The target was a BlaI/MecI/CopY family transcriptional regulator from Massilistercora timonensis, or possibly one domain of it.

Target sequence: MRKLTQKQLEVMKVLWDHNKPMISSEIEKSNPSFNTNTVQTCLRELLKKDYIQVADIVYSGTVLTRSYLPTFTKTEYLEEACNDIMGNGHDSFSLCASLIKEQTNMDDLAELEKMIEKRKLELKHD

The site was a largely helical surface, addressed by a 63-residue minibinder with two helices. The structures below, and all effects on binding, were predicted by computer and were not measured.

Starting design: SKREAKRIIFLLVKLVFKYRFRKLIKKGGSTEEAKELRQVFMQYKMLFEEELEEEEEEEEEEQ

Structure prediction before any mutation:
């Protein structure tokens, strides 16, 4: 699983939500808690890991600067986090989560919920 | 609804997280592994909740 510190995650969220190349000054302005040193450190580390890429070199006033894009989506990170929590072990919970994730039919999901409640009632009577 | 399906998936992820976290602590096991698992879950929870809030706002605007 790809790893992000809390500050790196905050920078990634800005990039994901913007969905266009951003220069460092735009990233800094997006969050009051960001400062230049923090953003530059995060960008350097994220580049090194290939979690972001240089999209273009653009002018900021009269100075050329790098603009950045993420190399993976927020959805991909969520899926990796889910899979990491569920584990590589193929216990019944991991399998159930995978099957539910594949479901697009709400009736099937409602049936799963109903089955869980029924089993809970059975355990009380056993 | 697709949103209810996502909440069911979140519940399962939360239950698996709680089970694994308890096992790591009970074994006197790796504190680092437990911290990493919790960090991943907290990031997952935060991102998941933000996606649900965005969907609710979009539905309200489409009234």
């Amino acid at each position: 699983m790809r790893k992000l510190t809390q500050k790196q995650l905050e920078v990634m969220k800005v990039l994901w939500d913007h969905n266009k190349p951003m220069i460092s000054s735009e990233i800094e302005k997006s969050n009051p808690s960001f400062n230049t040193n923090t953003v530059q450190t995060c960008l350097r580390e994220l580049l090194k890991k290939d979690y972001i890429q240089v999209a273009d070199i653009v002018y900021s006033g009269t100075v050329l600067t790098r603009s950045y894009l993420p190399t993976f989506t927020k959805t991909e990170y969520l899926e990796e986090a889910c899979n990491d929590i569920m584990g590589n072990g193929h216990d019944s919970f991991s399998l159930c989560a995978s099957l539910i994730k594949e479901q697009t039919n709400m009736d099937d999901l409602a049936e799963l919920e109903k089955m869980i409640e029924k089993r809970k009632l059975e355990l009380k009577h056993d | 609804s697709k949103r209810e399906a996502k909440r069911i998936i979140f519940l399962l992820v939360k239950l698996v997280f709680k089970y694994r976290f308890r096992k790591l602590i009970k074994k006197g096991g790796s504190t680092e592994e437990a911290k990493e698992l919790r960090q991943v879950f907290m990031q997952y929870k935060m991102l998941f909740e933000e996606e649900l809030e965005e969907e609710e706002e979009e539905e309200e605007e489409e009234q």

At the start, binder helix 1 lay against target Ile85, Met86, Ile100 and Leu109, while helix 2 covered target Leu9, Lys13 and the stretch from Tyr77 to Ile85. Each mutant was made from the running best and compared with it.

The mutant A5G/L12I/K27Q/E50D ranked far worse. The model could not place it reliably, so its contacts were unreadable. Binder Ala5 had rested on target Leu109, and binder Glu50 had formed a salt bridge with target Lys13, while binder Leu12 and Lys27 made little or no contact. Glycine removes a methyl group and destabilizes helices, a possible cause that was not isolated.

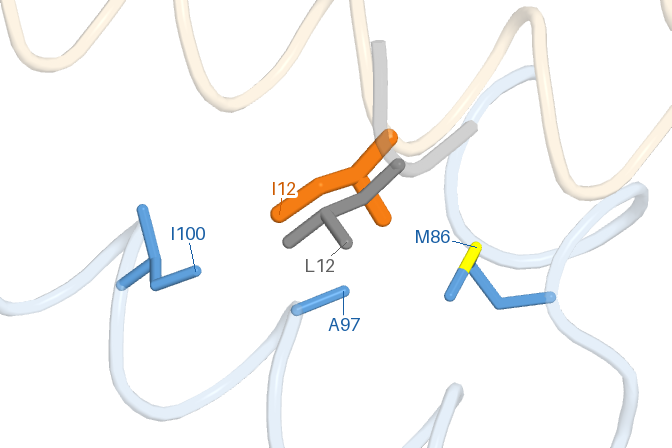
L12I, with the mutant laid onto the earlier pose, near target Met86, Ala97 and Ile100; the old side chain is gray, the new one orange and target residues blue. Here and below, any dashes link polar atoms that lie close in one sampled model; some don't hold up in repeat predictions, and the text doesn't count them.

V13F/Q43W was far inferior by the score, with no dependable binding mode. In helix 1, binder Val13 had sat against target Ile85 and Met86. In helix 2, binder Gln43 had touched target Leu9 and hydrogen-bonded to Tyr77 and the Leu4 backbone. Large rings may have crowded either spot.

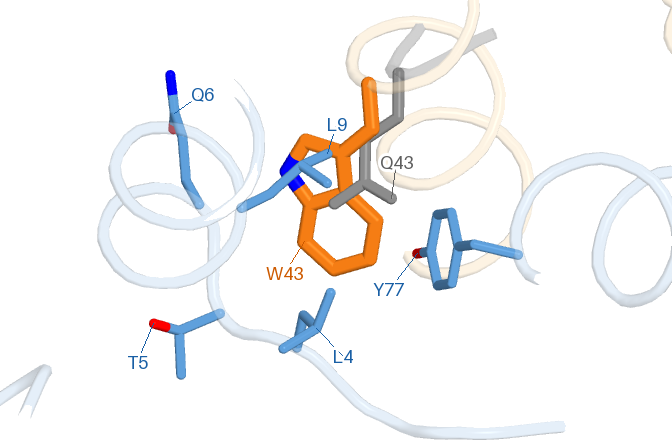
Q43W with target Leu4, Thr5, Gln6, Leu9 and Tyr77.

L37Y/E54N ranked about level and was not kept. Binder Tyr37 retained the leucine's contact with target Ile85 and added a hydrogen bond to its backbone, while binder Asn54 removed a negative charge near target Asp17. Binder Arg20 traded its backbone partner Asp84 for Met86 on the target. The favorable-looking changes brought no net gain, for reasons the contacts left unclear.

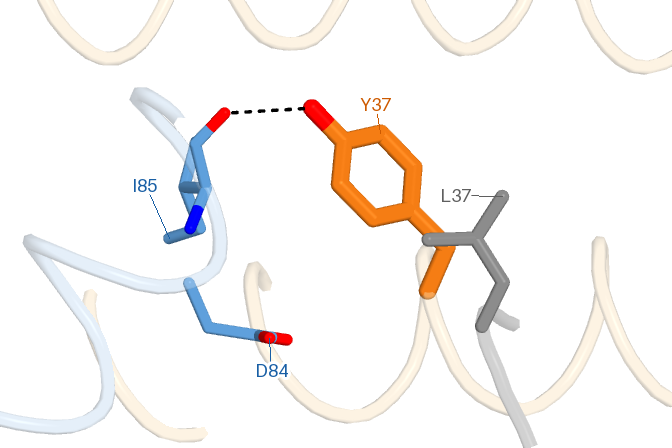
L37Y with target Asp84 and Ile85.

K2R/R20F ranked much worse, and its placement was uncertain. Binder Lys2 had made no lasting contact, but binder Arg20, in helix 1, had hydrogen-bonded to the backbone of target Asp84 and Ile85. Phenylalanine has no side-chain donor, making it the likelier cause.

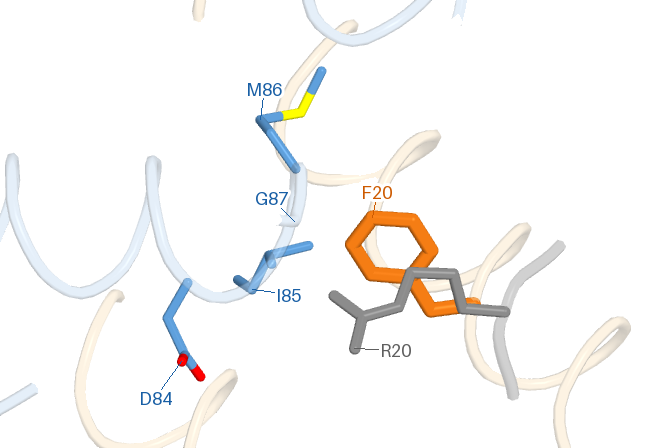
R20F, laid onto the earlier pose, with target Asp84, Ile85, Met86 and Gly87.

I8D/E36V was markedly inferior by the score and yielded no trustworthy complex. Binder Ile8 had only grazed target Ile100, Leu109 and Glu113, and binder Glu36 had grazed target Lys3. Such light contacts hardly explained the drop, though aspartate may have been unwelcome among greasy and acidic neighbors.

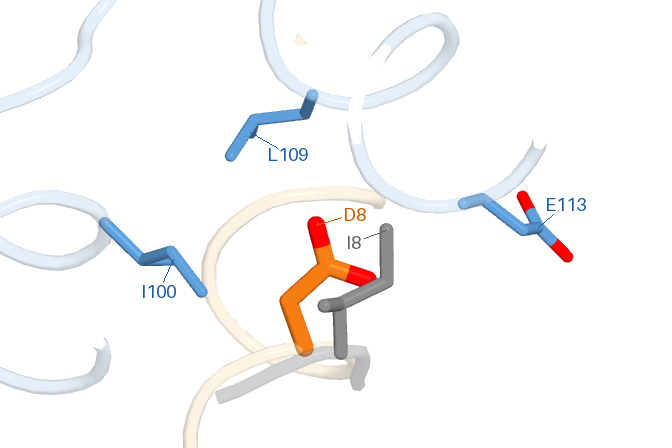
I8D, laid onto the earlier pose, with target Ile100, Leu109 and Glu113.

A5L/R20E/E36Y/L47I also ranked far worse, without a settled position on the target. Binder Leu47, in helix 2, had nestled among target Leu9, Lys13, Lys74, Tyr77 and Leu78, where isoleucine's different branching might fit poorly. Glutamate at binder position 20 could not replace arginine's donors, and the edits at 5 and 36 added bulk near target Leu109 and Lys3. Their effects could not be separated.

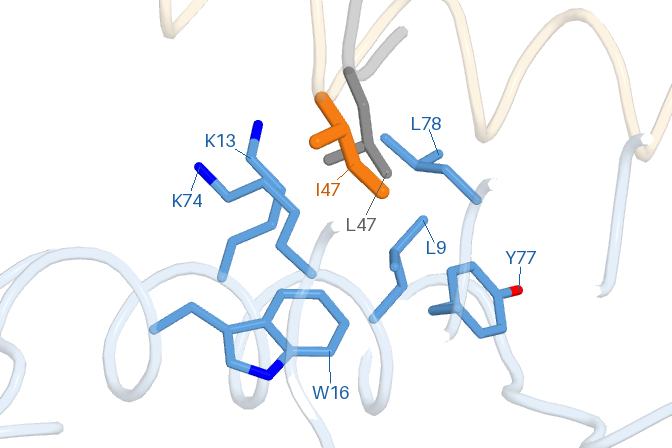
L47I with target Leu9, Lys13, Trp16, Lys74, Tyr77 and Leu78.

V40I/Q43F fell far below the running best by the score. No reliable arrangement emerged. Binder Val40 had fitted against target Met1, Ala81 and Ile85, and isoleucine needed more room there. Phenylalanine at binder position 43 gave up glutamine's hydrogen-bonding amide, making this the second poor mutant with a ring at that spot.

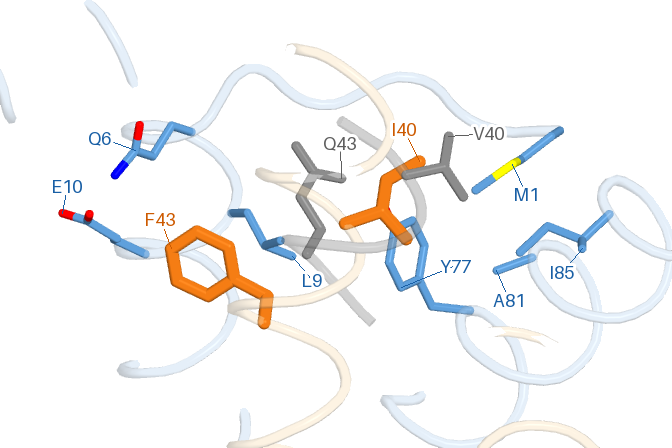
Q43F and V40I with target Met1, Gln6, Leu9, Glu10, Tyr77, Ala81 and Ile85.

V40T/E54K ranked better and became the running best. Binder Thr40, close to valine in shape, kept the same neighbors. Further along helix 2, binder Lys54 turned a repulsion with target Asp17 into a salt bridge, although it lay near target Lys74. Binder Leu47 also reached target Trp16, and helix 1 gained contacts with target Cys96 and Leu112. Since the earlier mutant with a neutral residue at 54 had only tied, the new ion pair was a plausible, unproven source of the gain.

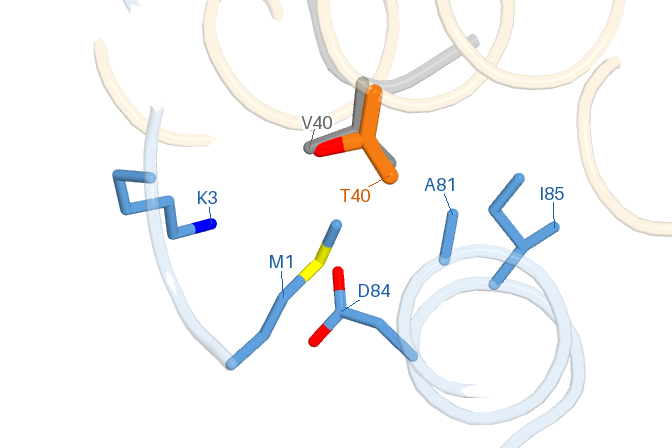
V40T with target Met1, Lys3, Ala81, Asp84 and Ile85.

V13S/F41M/Y44H/F48L was greatly inferior by the score and could not be positioned with confidence. Binder Val13 and Phe41 had covered target Ile85, binder Tyr44 had lain over target Leu78, Ala81 and Cys82, and binder Phe48 had brushed Leu78. Serine and histidine probably offered this hydrophobic patch too little nonpolar surface.

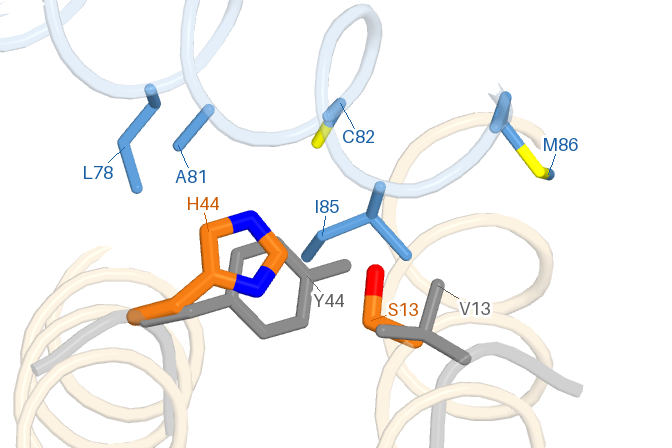
Y44H and V13S with target Leu78, Ala81, Cys82, Ile85 and Met86.

G29A/Q43N/Y44F/F48M was superior by the score, and all four edits were carried forward. Binder Asn43 preserved the hydrogen bonds to target Leu4 and Tyr77 with a shorter side chain, and also leaned on Tyr77. Binder Phe44 covered the same nonpolar patch without a hydroxyl, binder Met48 settled more fully on target Leu78, and Ala29 stayed out of contact in the binder's loop. The pose shifted, with helix 1 gaining target Leu99, Glu111 and Met115 while losing its Ile100 contact and some others. No single edit could take the credit.

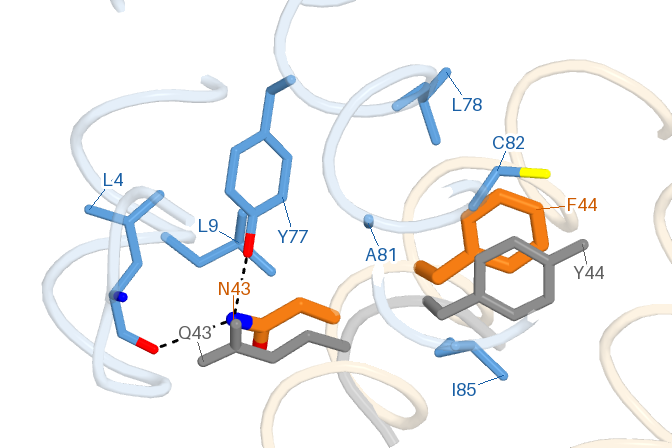
Q43N and Y44F with target Leu4, Leu9, Tyr77, Leu78, Ala81, Cys82 and Ile85.

E4D/I8V/L11E left the ranking essentially unchanged and was set aside. Binder Asp4 kept the salt bridge with target Lys118, and binder Val8 still touched target Met115. Binder Glu11 held Met115 but lost target Glu111 and Leu112, suggesting that this face of helix 1 was forgiving.

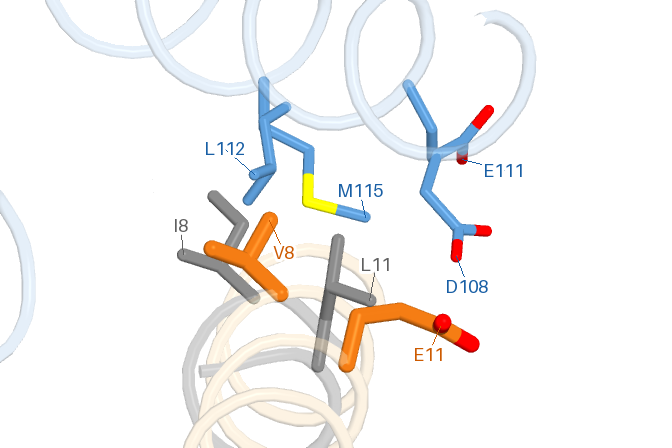
L11E and I8V with target Asp108, Glu111, Leu112 and Met115.

K14Y/L47Y ranked far worse, with no credible docking. The first edit removed binder Lys14's salt bridge with target Asp108. The second put a bulky ring where binder Leu47 had fitted among target Leu9, Trp16, Tyr77 and Leu78. Together with the isoleucine mutant, this suggested a pocket particular about shape.

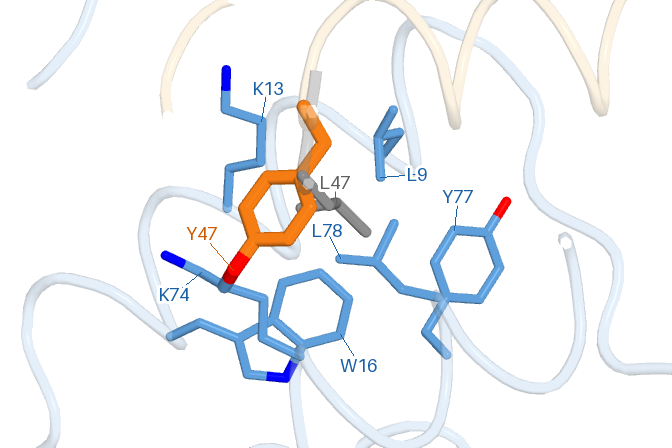
L47Y with target Leu9, Lys13, Trp16, Lys74, Tyr77 and Leu78.

R22Q/E36I was comparable by the score and was not adopted. Binder Gln22 lost arginine's salt bridge with target Glu102, and binder Ile36 replaced a salt bridge to target Lys3 with nonpolar contact. Both ion pairs appeared dispensable.

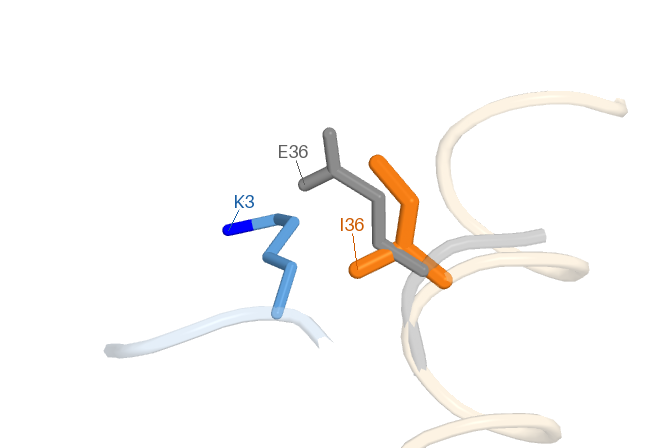
E36I with target Lys3.

I8L/L37F/E50D ranked better and took over as the running best. Binder Leu8 touched target Ile116 in place of Met115, and binder Phe37 rested on target Ile85, which the leucine had by then only skimmed. Binder Asp50 kept both the salt bridge to target Lys13 and the unfavorable proximity to Asp17. Binder Leu12 gained target Met86, though a few other helix 1 contacts lapsed. Improved hydrophobic fit may have been responsible, but tyrosine at 37 had earlier come with a tie, so a ring alone was no guarantee. E50D, also present in the first mutant, was evidently tolerable here.

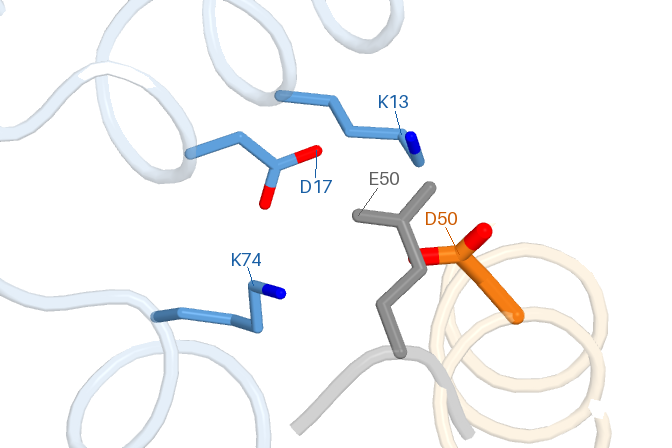
E50D with target Lys13, Asp17 and Lys74.

L11A/R20K/R22Y/N43Y was heavily inferior by the score, and its binding mode was unresolved. Binder Leu11 had touched target Ile116, and binder Arg22 had hydrogen-bonded to the target Leu123 backbone, but both positions had tolerated edits before. Suspicion fell more on lysine at 20, which kept the charge without arginine's broad donor group, and on another ring at 43.

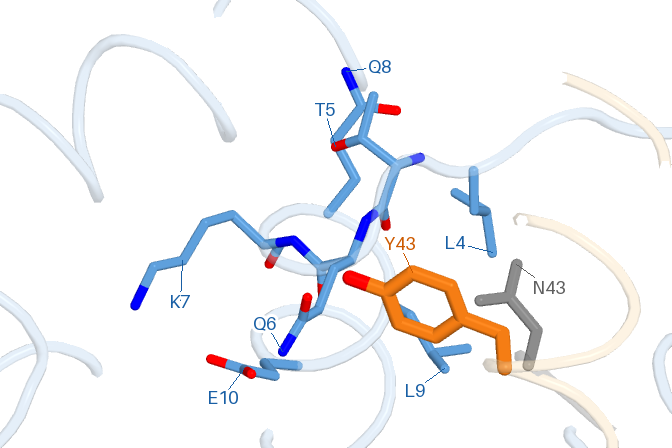
N43Y, laid onto the earlier pose, with target Leu4, Thr5, Gln6, Lys7, Gln8, Leu9 and Glu10.

F17Y/E60A ranked neither better nor worse and was not retained. Binder residue 17 only fringed target Ile85 with either ring, and residue 60 stayed clear of the target. New helix 1 contacts with target Ser98, Glu111 and Leu112 brought no advantage.

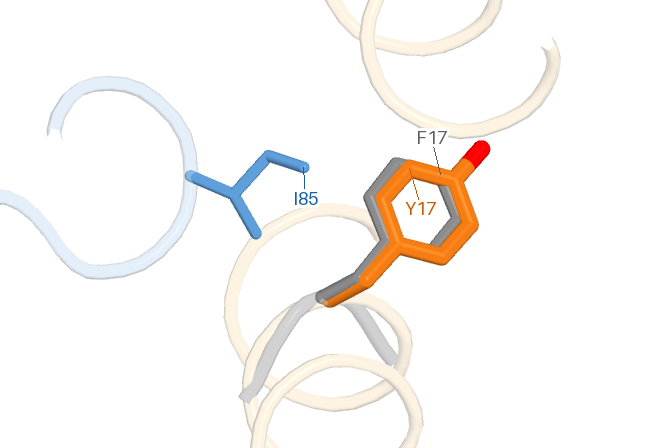
F17Y with target Ile85, the old binder laid onto the new pose.

I9L/L11F/L12I was on a par by the score, so the running best stood. Binder Phe11 spread over target Asp108, Glu111, Leu112 and Met115 in place of Ile116. Meanwhile, binder Leu9 lost target Cys96, and binder Ile12 kept only target Met86. Gains and losses may have cancelled.

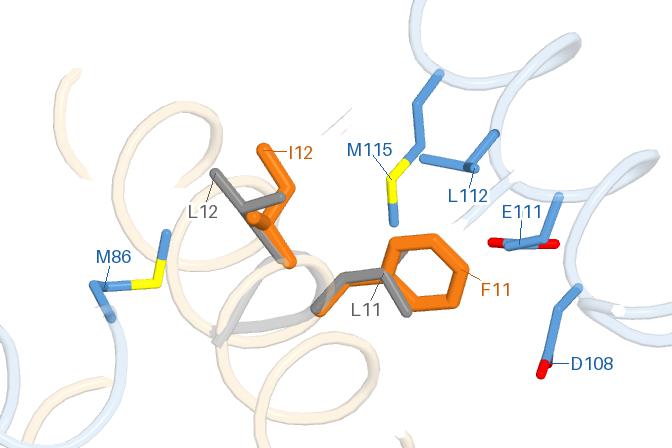
L12I and L11F with target Met86, Asp108, Glu111, Leu112 and Met115, the old binder laid onto the new pose.

The overall best carried I8L/G29A/L37F/V40T/Q43N/Y44F/L47-neighboring F48M together with E50D/E54K. It ranked far better than the start, and its interface was predicted with confidence.

Final design: SKREAKRLIFLLVKLVFKYRFRKLIKKGASTEEAKEFRQTFMNFKMLMEDELEKEEEEEEEEQ

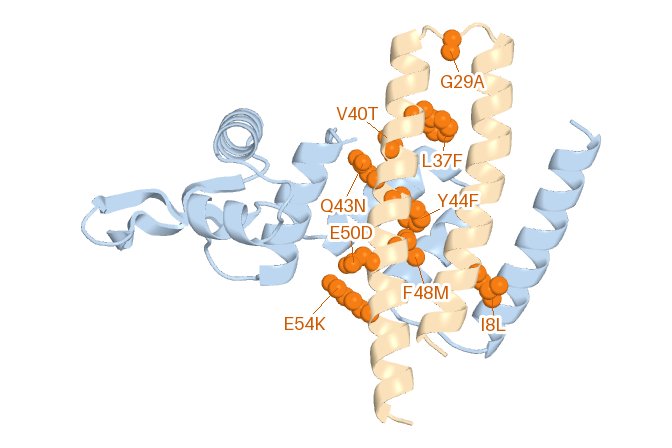
The final complex, with the target pale blue, the binder pale orange and side chains that differ from the start as orange spheres.

The predictions favored a hydrophobic core over target Leu78, Ala81, Cys82, Ile85 and Met86, supplied by binder Val13, Phe37, Phe41, Phe44 and Met48, with a compact residue such as threonine at 40. Leucine suited binder position 47, beside target Leu9, Trp16 and Tyr77. The favored polar anchors were binder Arg20, against the target Asp84 and Ile85 backbone, and a small amide at 43, reaching target Leu4 and Tyr77. At the edge, an acid at binder 50 and lysine at 54 complemented target Lys13 and Asp17. Binder positions 8, 11, 12 and 15 lay as leucines along the target helix around Ile116, a more forgiving contact that shifted between models.

The predictions argued against rings at binder 43, replacing Arg20 or Leu47, and bulky or polar residues at 13, though each of these was tried only alongside other edits.